The target was a DprA winged helix domain-containing protein from Pseudoclavibacter sp. RFBB5.

Target sequence: MEVGGMNEQITAWVWQQDCQPEDKLTMLAIARCDETGRMPATDLRGVQRLTGATEEEAKASIGRLDFLGLVEFKGSLVVLAGAGDLS

Starting minibinder sequence: MSRRERRRAEREAEIRRLGRTLEPELLEDLGVSPRQARAIARAVLRFALRGDDPKLYQWYFFQGLESVLSEPQFERVAEKVREFLEEVER

The predicted pose of the binder on its target:
């Protein structure tokens, strides 16, 4: 019943970050697709569906988020940095 | 310190020495703004020290880089990053 608390924490963290609106939407989409703030690095379909971005736009957005330290690559996953503090 | 720990420390130090070719000041000489130069240098070094799959990282990294740099800047910076990553993998 309280299982959704992790997603709420990740989303709150996203709203606090200073980044371009497009890139913030990308982070929100990642959190919406997975409660733990993770996505398969090779599967951008969820982000594209939720943000309306093309594959290239979604890739570029995640690359910019990496520059800012707001995502991390862990194995085959792209992970929101705010989710790493919950592990 | 164990032999494995010593080898790891030596490897990390080597990666940091190689990363001097991507220090922010050198990226600024390629026309990159100081803020972007710092972000790029940190991201590349962070990747190299983690040992992540370079193909997967390059998919996202170069796409993001191209989105914030002019084409001439991108070509020059991307070449330097590829050279650094090749040196790290050797």
């Amino acid at each position: 019943m309280e299982v959704g608390g992790m997603n709420e924490q990740i989303t709150a963290w996203v709203w606090q970050q200073d980044c371009q609106p497009e890139d913030k939407l990308t982070m929100l989409a990642i959190a919406r697709c997975d409660e733990t703030g993770r996505m398969p690095a090779t599967d951008l379909r969820g982000v594209q569906r939720l943000t309306g971005a093309t594959e290239e736009e979604a890739k570029a957005s995640i690359g910019r988020l990496d520059f800012l330290g707001l995502v991390e690559f862990k194995g085959s996953l792209v992970v929101l940095a705010g989710a790493g503090d919950l592990s | 310190m164990s032999r494995r720990e010593r080898r790891r420390a030596e490897r990390e130090a080597e990666i940091r020495r190689l990363g001097r070719t991507l220090e922010p000041e050198l990226l600024e000489d390629l026309g990159v703004s100081p803020r972007q130069a710092r972000a790029i240098a940190r991201a590349v070094l962070r990747f190299a020290l983690r040992g992540d799959d370079p193909k997967l990282y390059q998919w996202y990294f170069f796409q993001g880089l191209e989105s914030v740099l002019s084409e001439p800047q991108f070509e020059r910076v991307a070449e330097k990053v590829r050279e650094f990553l090749e040196e790290v993998e050797r």

All structures here were computer models, and all effects on binding were predicted from them rather than measured.

## Step 1: Y60S

Y60, on the binder's fourth helix, lay against the target's A41, L44, K59, I62, F73 and V78 and hydrogen-bonded to the backbone of A41. Replacing it with serine had a strongly negative predicted effect, and the starting design remained the current lead.

The variant could not be placed reliably on the target. Serine keeps a hydroxyl but has no ring, so it probably left this largely hydrophobic pocket empty.

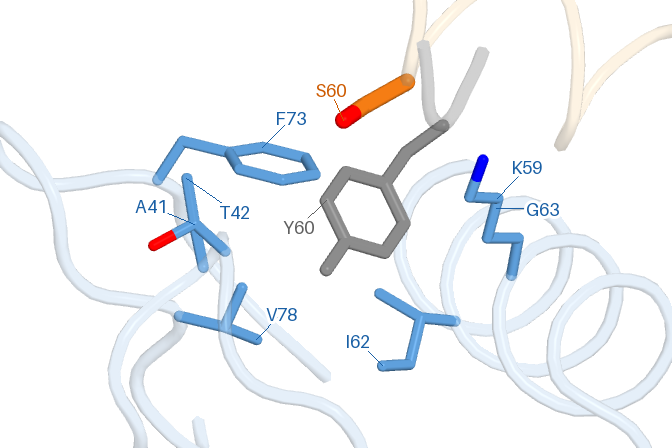
Y60S overlaid on the earlier design's pose near target A41, I62 and F73, with the old side chain in gray, the new one in orange and target residues in blue. Only one of the repeated predictions is pictured each time, with dashes for its possible hydrogen bonds; the discussion ignores those that don't recur across predictions.

## Step 2: L56V

The binder's L56, also on helix 4, touched two target loop residues, A41 and S76. With valine there, predicted binding was stronger, and L56V joined the current lead.

V56 only grazed A41. A smaller side chain may have sat more comfortably beside these loops, but the contacts alone did not explain the gain.

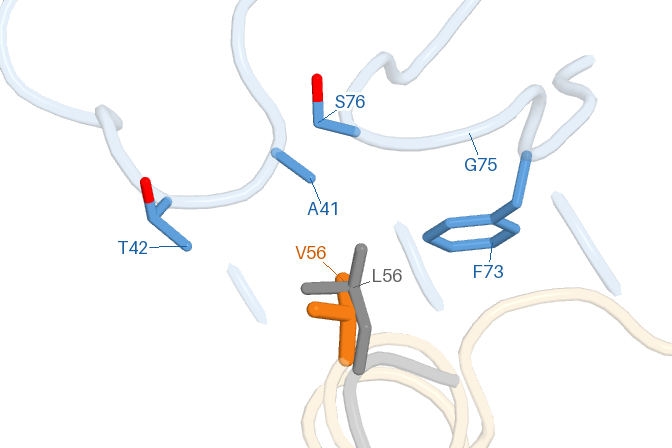
L56V beside target A41, T42 and S76.

## Step 3: S67Q

Farther along helix 4, the binder's S67 formed a hydrogen bond with the target's R64. Changing it to glutamine made predicted binding much weaker, and the mutation was dropped.

No dependable model of the complex emerged. Glutamine can form hydrogen bonds too, but its longer side chain may not have fitted where serine did.

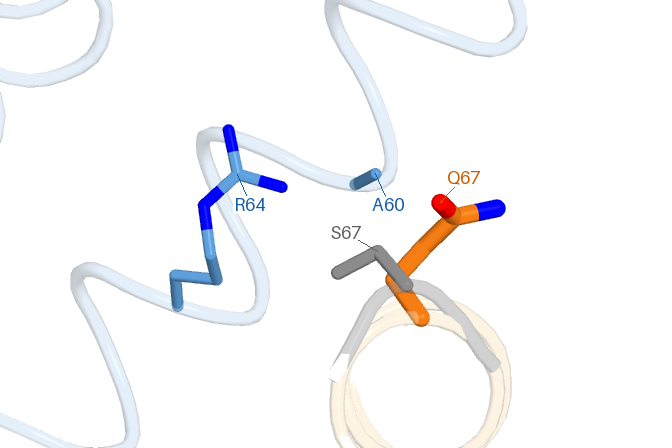
S67Q with target A60 and R64.

## Step 4: W59E

W59E put an acid in place of a helix 4 tryptophan that rested against the target's T42 and K59. The predicted effect was positive, so the current lead now carried L56V + W59E.

The binder's E59 lost the T42 contact but stayed against the target's K59 and formed a salt bridge with it. Glutamate is a natural partner for lysine, although the gain could equally have come from removing a bulky ring.

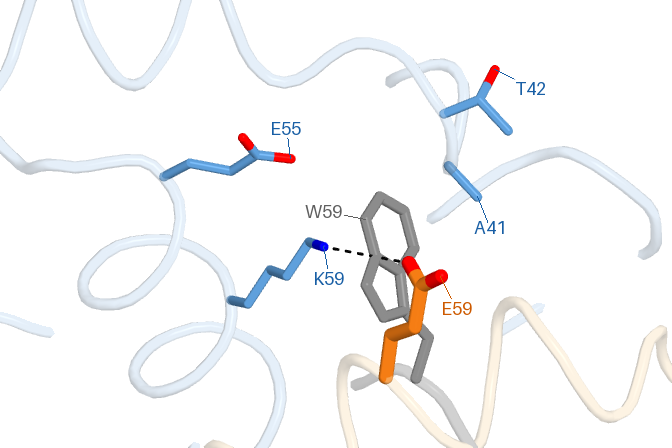
W59E near target T42 and K59.

## Step 5: Y60F

Y60F removed only the hydroxyl from the binder's tyrosine, which was bonded to the target's A41 backbone while its ring met A41, L44, K59, I62 and F73. Predicted binding was essentially unchanged, and the current lead kept tyrosine.

F60 gave up the hydrogen bond but touched all the same residues. This suggested that the ring did most of the work.

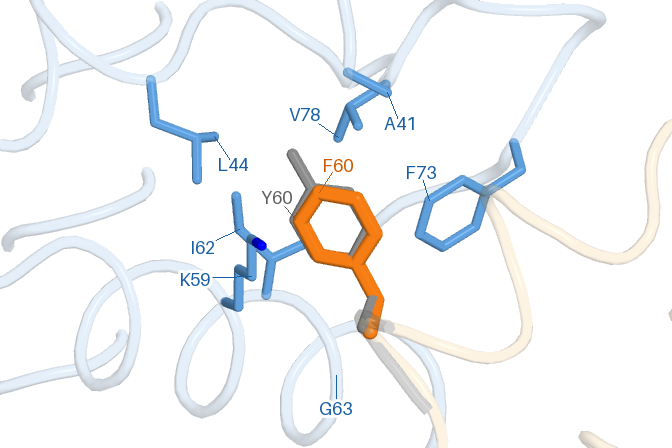
Y60F among target A41, L44, K59, I62 and F73.

## Step 6: S67V

This step put valine in place of the binder's S67, the hydrogen-bond partner of target R64. The predicted effect was strongly negative, and serine stayed.

The model found no convincing way to dock the variant. Valine is branched and cannot hydrogen-bond through its side chain. Taken with the glutamine result, this suggested that the position needed to be small, and perhaps polar as well.

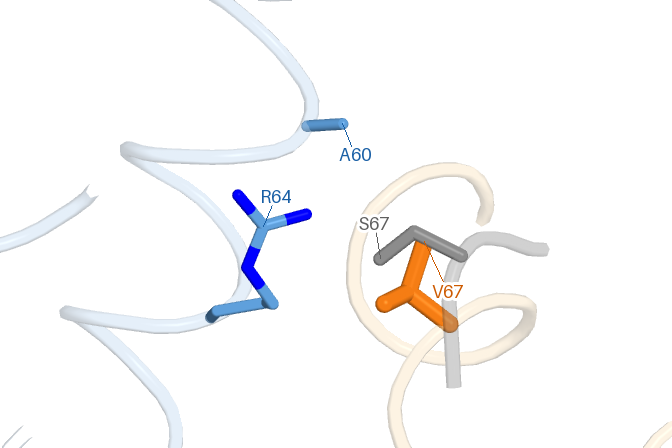
S67V next to target A60 and R64.

## Step 7: V68Y

The binder's V68, on helix 4, leaned against the target's R64. Swapping it for tyrosine left predicted binding far weaker, and the current lead was retained.

Y68 touched the target's F67 instead of R64. Elsewhere, binder A39 lost its contact with F67, while binder V56 picked up one with target T42. The large ring may have shifted the binder enough to spoil the fit around F67.

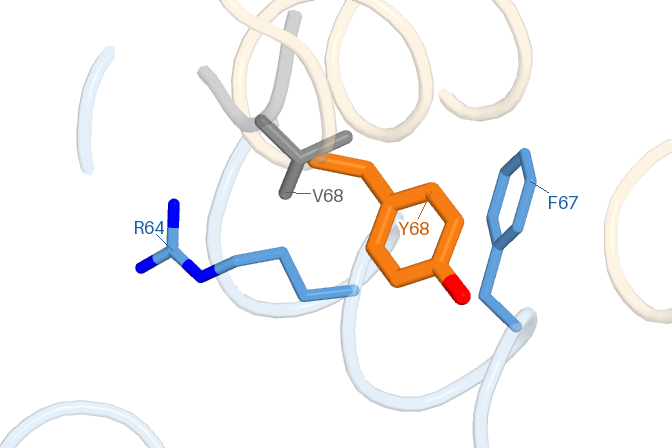
V68Y with target R64 and F67.

## Step 8: Y60R

Arginine was next to replace the binder's Y60 in the pocket lined by target A41, L44, I62 and F73. Predicted binding weakened sharply, so the mutation was not kept.

Where the variant would sit was uncertain. Arginine is long and has a flat tip, but it would have brought a positive charge into greasy surroundings next to the target's K59, probably a poor substitute for an aromatic ring.

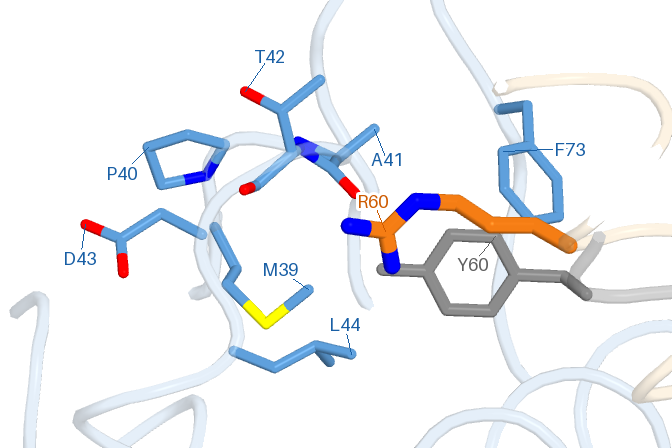
Y60R superimposed on the earlier design's pose near target M39, A41, L44 and F73.

## Step 9: Y60K + G64W

Two helix 4 residues changed together: the pocket-filling Y60 became lysine, and G64, which lightly brushed the target's A60, G63, R64 and F67, became tryptophan. The pair had a large negative predicted effect and was discarded.

No trustworthy bound arrangement was found. Lysine removed the pocket's ring, and tryptophan added bulk where the binder ran close to a target helix. Either could have been responsible.

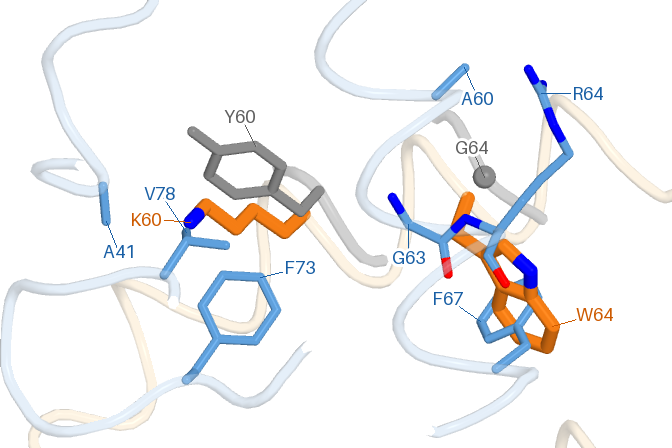
Y60K + G64W laid over the earlier design's pose near target A41, A60, G63, R64, F67 and F73.

## Step 10: E59M

The binder's E59, which lay along the target's K59 and formed a salt bridge with it, was changed to methionine. Predicted binding held about steady, and glutamate stayed in the current lead.

M59 still touched the lysine, without any charge pairing. The salt bridge therefore looked optional, and the gain in step 4 may have owed more to trading tryptophan for a slimmer, flexible side chain.

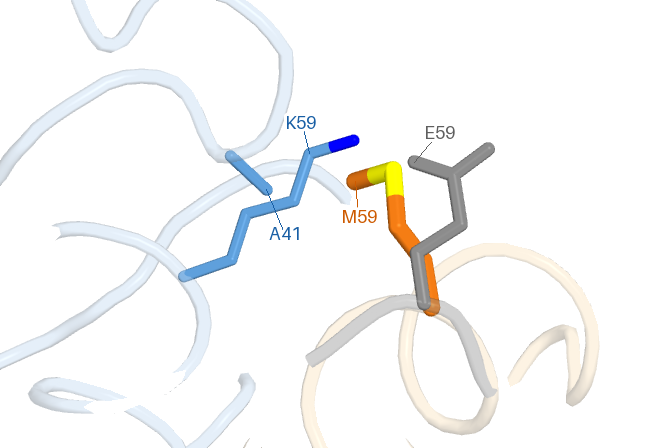
E59M beside target A41 and K59.

## Step 11: Y57D + Y60E

On helix 4, the binder's Y57 sat against the target's F73, which also formed part of the pocket around Y60. With aspartate at 57 and glutamate at 60, predicted binding was much weaker, and neither was carried forward.

The complex could not be modelled with confidence. Two charged groups were probably poor partners for a surface that had held two rings, though their separate costs could not be read from this step.

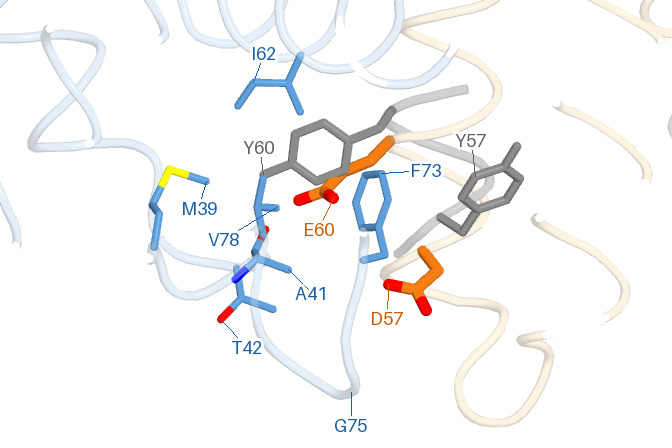
Y57D + Y60E placed on the earlier design's pose near target A41, I62 and F73.

## Step 12: Y57L + Y60L

The same two binder tyrosines, Y57 against target F73 and Y60 in the adjoining pocket, both became leucine. The predicted effect was heavily negative, leaving the current lead as it was.

Again the binder had no well-defined position. Leucine is hydrophobic, so greasiness alone was apparently not enough. At least one of the two sites seemed to need the reach or flat shape of a ring.

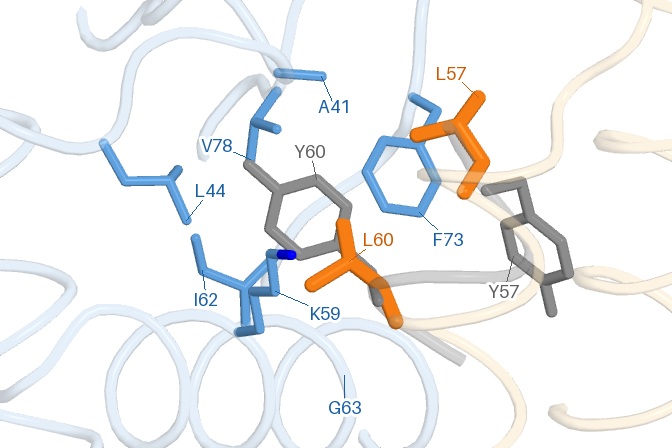
Y57L + Y60L with target A41, L44, I62 and F73.

## Step 13: F61H

The binder's F61, on helix 4, contacted the target's F67. Histidine in its place made predicted binding far weaker, and F61 was retained.

The variant's placement was too uncertain to assign contacts. Histidine is aromatic but smaller and much more polar, so it likely made a poor neighbor for the target's phenylalanine.

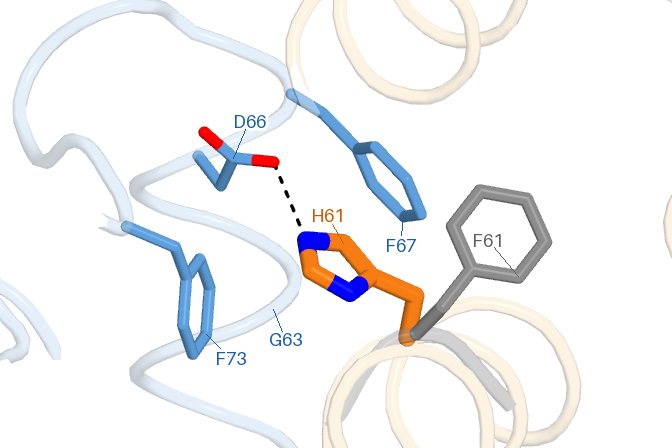
F61H near target G63, D66, F67 and F73.

## Step 14: A43V + Y60F

A43, on the binder's third helix, also touched the target's F67. It became valine, while Y60, in its pocket by target A41, became phenylalanine. The predicted effect was roughly neutral, and the pair was not adopted.

V43 reached target D66 as well as F67, and F60 kept the ring contacts without the hydrogen bond. Binder R42 gained hydrogen bonds to the backbones of target D66 and F67, and binder Y57 gained one to the backbone of target G75. Since Y60F alone had also been neutral, valine seemed tolerated, but the extra contacts brought no evident benefit.

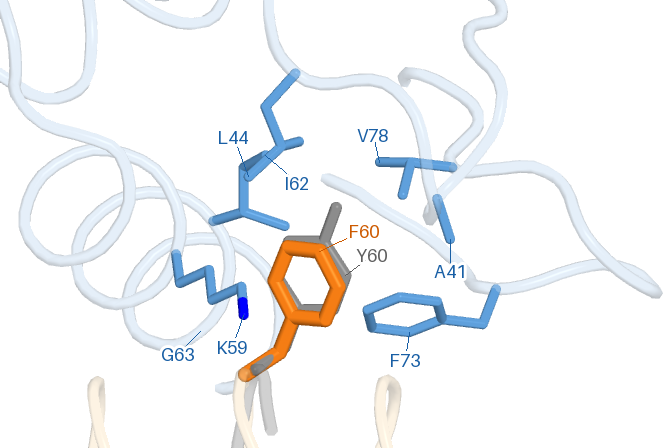
Y60F among target A41, L44, K59, I62 and F73.

## Step 15: Y60E

This time glutamate replaced the binder's Y60 on its own, removing the ring from between target A41, L44, K59, I62 and F73. Predicted binding fell steeply, and the mutation was rejected.

No reliable binding geometry appeared. The nearby target lysine evidently could not compensate for an acid in a mostly nonpolar pocket. This mutation alone could have accounted for the loss in step 11.

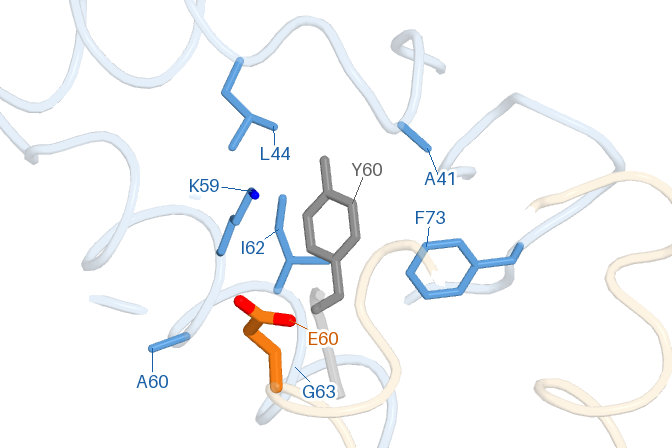
Y60E with target A41, L44, K59, I62 and F73.

## Step 16: F62E

The binder's F62 was on helix 4 but had no consistent contact with the target. Turning it into glutamate had a large positive predicted effect, and the current lead became L56V + W59E + F62E.

E62 made no lasting target contact either, but helix 3 engaged differently. Binder A43 now touched target D66, and binder R46 touched target E72. Binder R50 exchanged a hydrogen bond to the target's F73 backbone for a backbone-to-backbone bond with G75. The mutation may have changed how the binder's helices settled together, but the contacts offered no direct explanation.

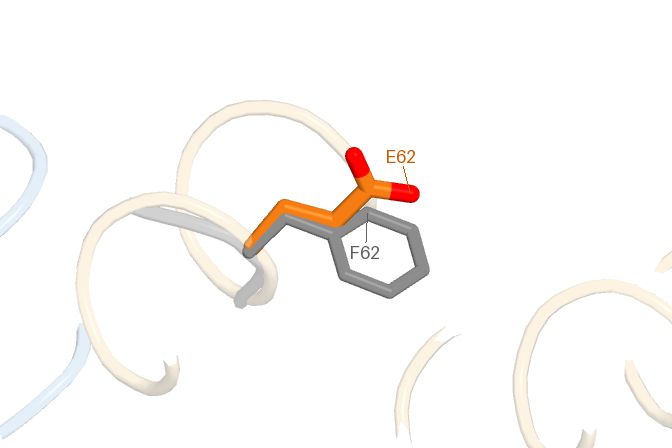
F62E, with no target residue near enough to be drawn.

## Step 17: D52N

D52, in the binder loop between helices 3 and 4, nestled against the target's G75, and their backbones shared a hydrogen bond. With asparagine there, predicted binding was weaker, so aspartate stayed.

N52 barely reached G75 and lost the backbone bond, and binder R50 lost its close packing with target E72. Because the bond had involved only backbone atoms, aspartate's charge may have helped indirectly by holding the loop in shape.

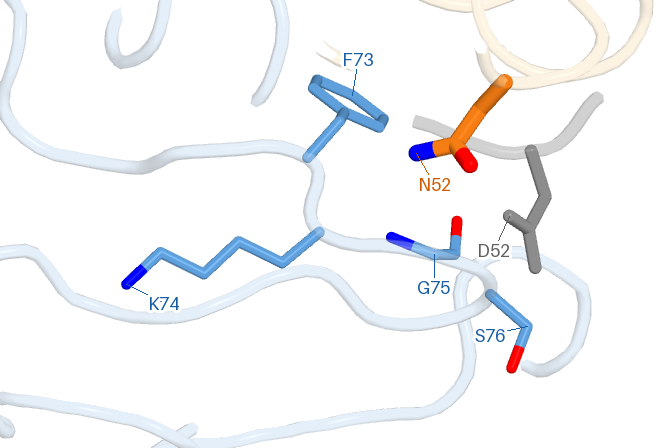
D52N beside target K74, G75 and S76.

## Step 18: Y60I

Isoleucine was substituted for the binder's Y60, which still bonded to the target's A41 backbone and filled the neighboring pocket. The predicted effect was strongly negative, and the current lead did not change.

I60 touched target K59, I62 and F73 but no longer reached A41 or L44. Binder R50 and D52 also lost their backbone bonds with target G75, and R50 its packing with E72. The shorter, branched side chain probably filled only part of the pocket, unsettling the adjacent contacts.

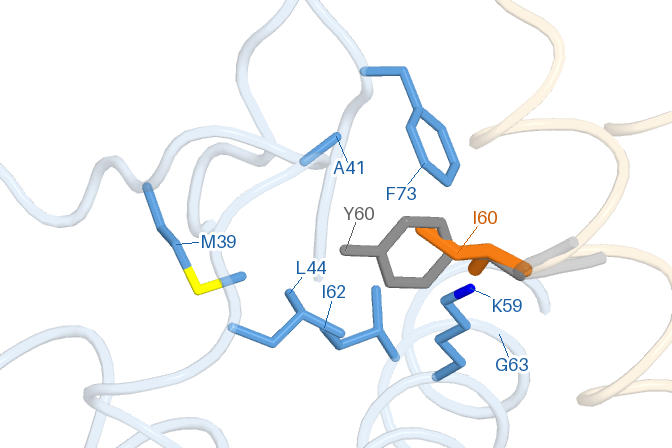
Y60I among target A41, L44, K59, I62 and F73.

## Step 19: R50Q + L65A

The binder's R50, on helix 3, lay against target E72 in a salt bridge and shared a backbone hydrogen bond with G75. L65, on helix 4, touched target F67. Changing them to glutamine and alanine, respectively, made predicted binding stronger, and both entered the current lead.

Q50 kept the G75 bond, hydrogen-bonded to E72 and the F73 backbone, and rested against K74. A65 still touched F67, now joined by binder V68. Glutamine's amide can both donate and accept hydrogen bonds, which may have suited this target strand, while alanine may have let F67 sit closer. Neither mutation was tested alone, so the credit could not be divided.

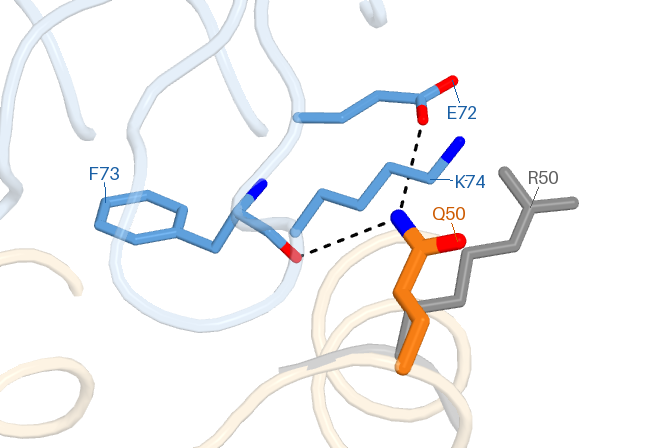
R50Q with target E72, F73 and K74.

## The resulting design

The best design overall carried R50Q + L56V + W59E + F62E + L65A. Its predicted binding was much stronger than that of the starting design, and its interface was modelled with confidence.

Final sequence: MSRRERRRAEREAEIRRLGRTLEPELLEDLGVSPRQARAIARAVLRFALQGDDPKVYQEYFEQGAESVLSEPQFERVAEKVREFLEEVER

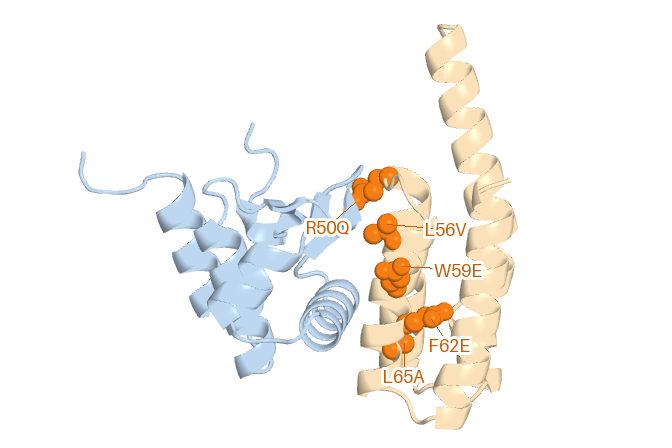
The whole final complex, with the target in pale blue, the binder in pale orange and side chains that differ from the start as orange spheres.

## What the predictions favor

Above all, the predictions favored an aromatic ring at binder position 60, in the pocket formed by target A41, L44, K59, I62 and F73. Tyrosine and phenylalanine served about equally, while small, charged and branched replacements fared badly. Binder Y57 sat alongside, touching target F73 and hydrogen-bonding to D66, though it was never changed alone.

The target's F67 was a second hydrophobic center, surrounded by binder A39, I40, A43, F61, A65 and V68. Phenylalanine was strongly preferred to histidine at 61, and valine to tyrosine at 68. Next to these, target R64 was best met by a small, polar serine at binder position 67.

Along the target's E72 to G75 stretch, the preferred design used glutamine at 50, introduced together with alanine at 65, and aspartate at 52. Binder R46 formed a salt bridge with target D66, but its importance was untested. Elsewhere the predictions favored less bulk: valine at 56, glutamate or methionine at 59, and glutamate rather than phenylalanine at 62, away from the contact surface.

For predicted binding, the things to avoid were losing the ring at 60, making 61 polar, enlarging 67 or 68, and swapping the aspartate at 52 for asparagine.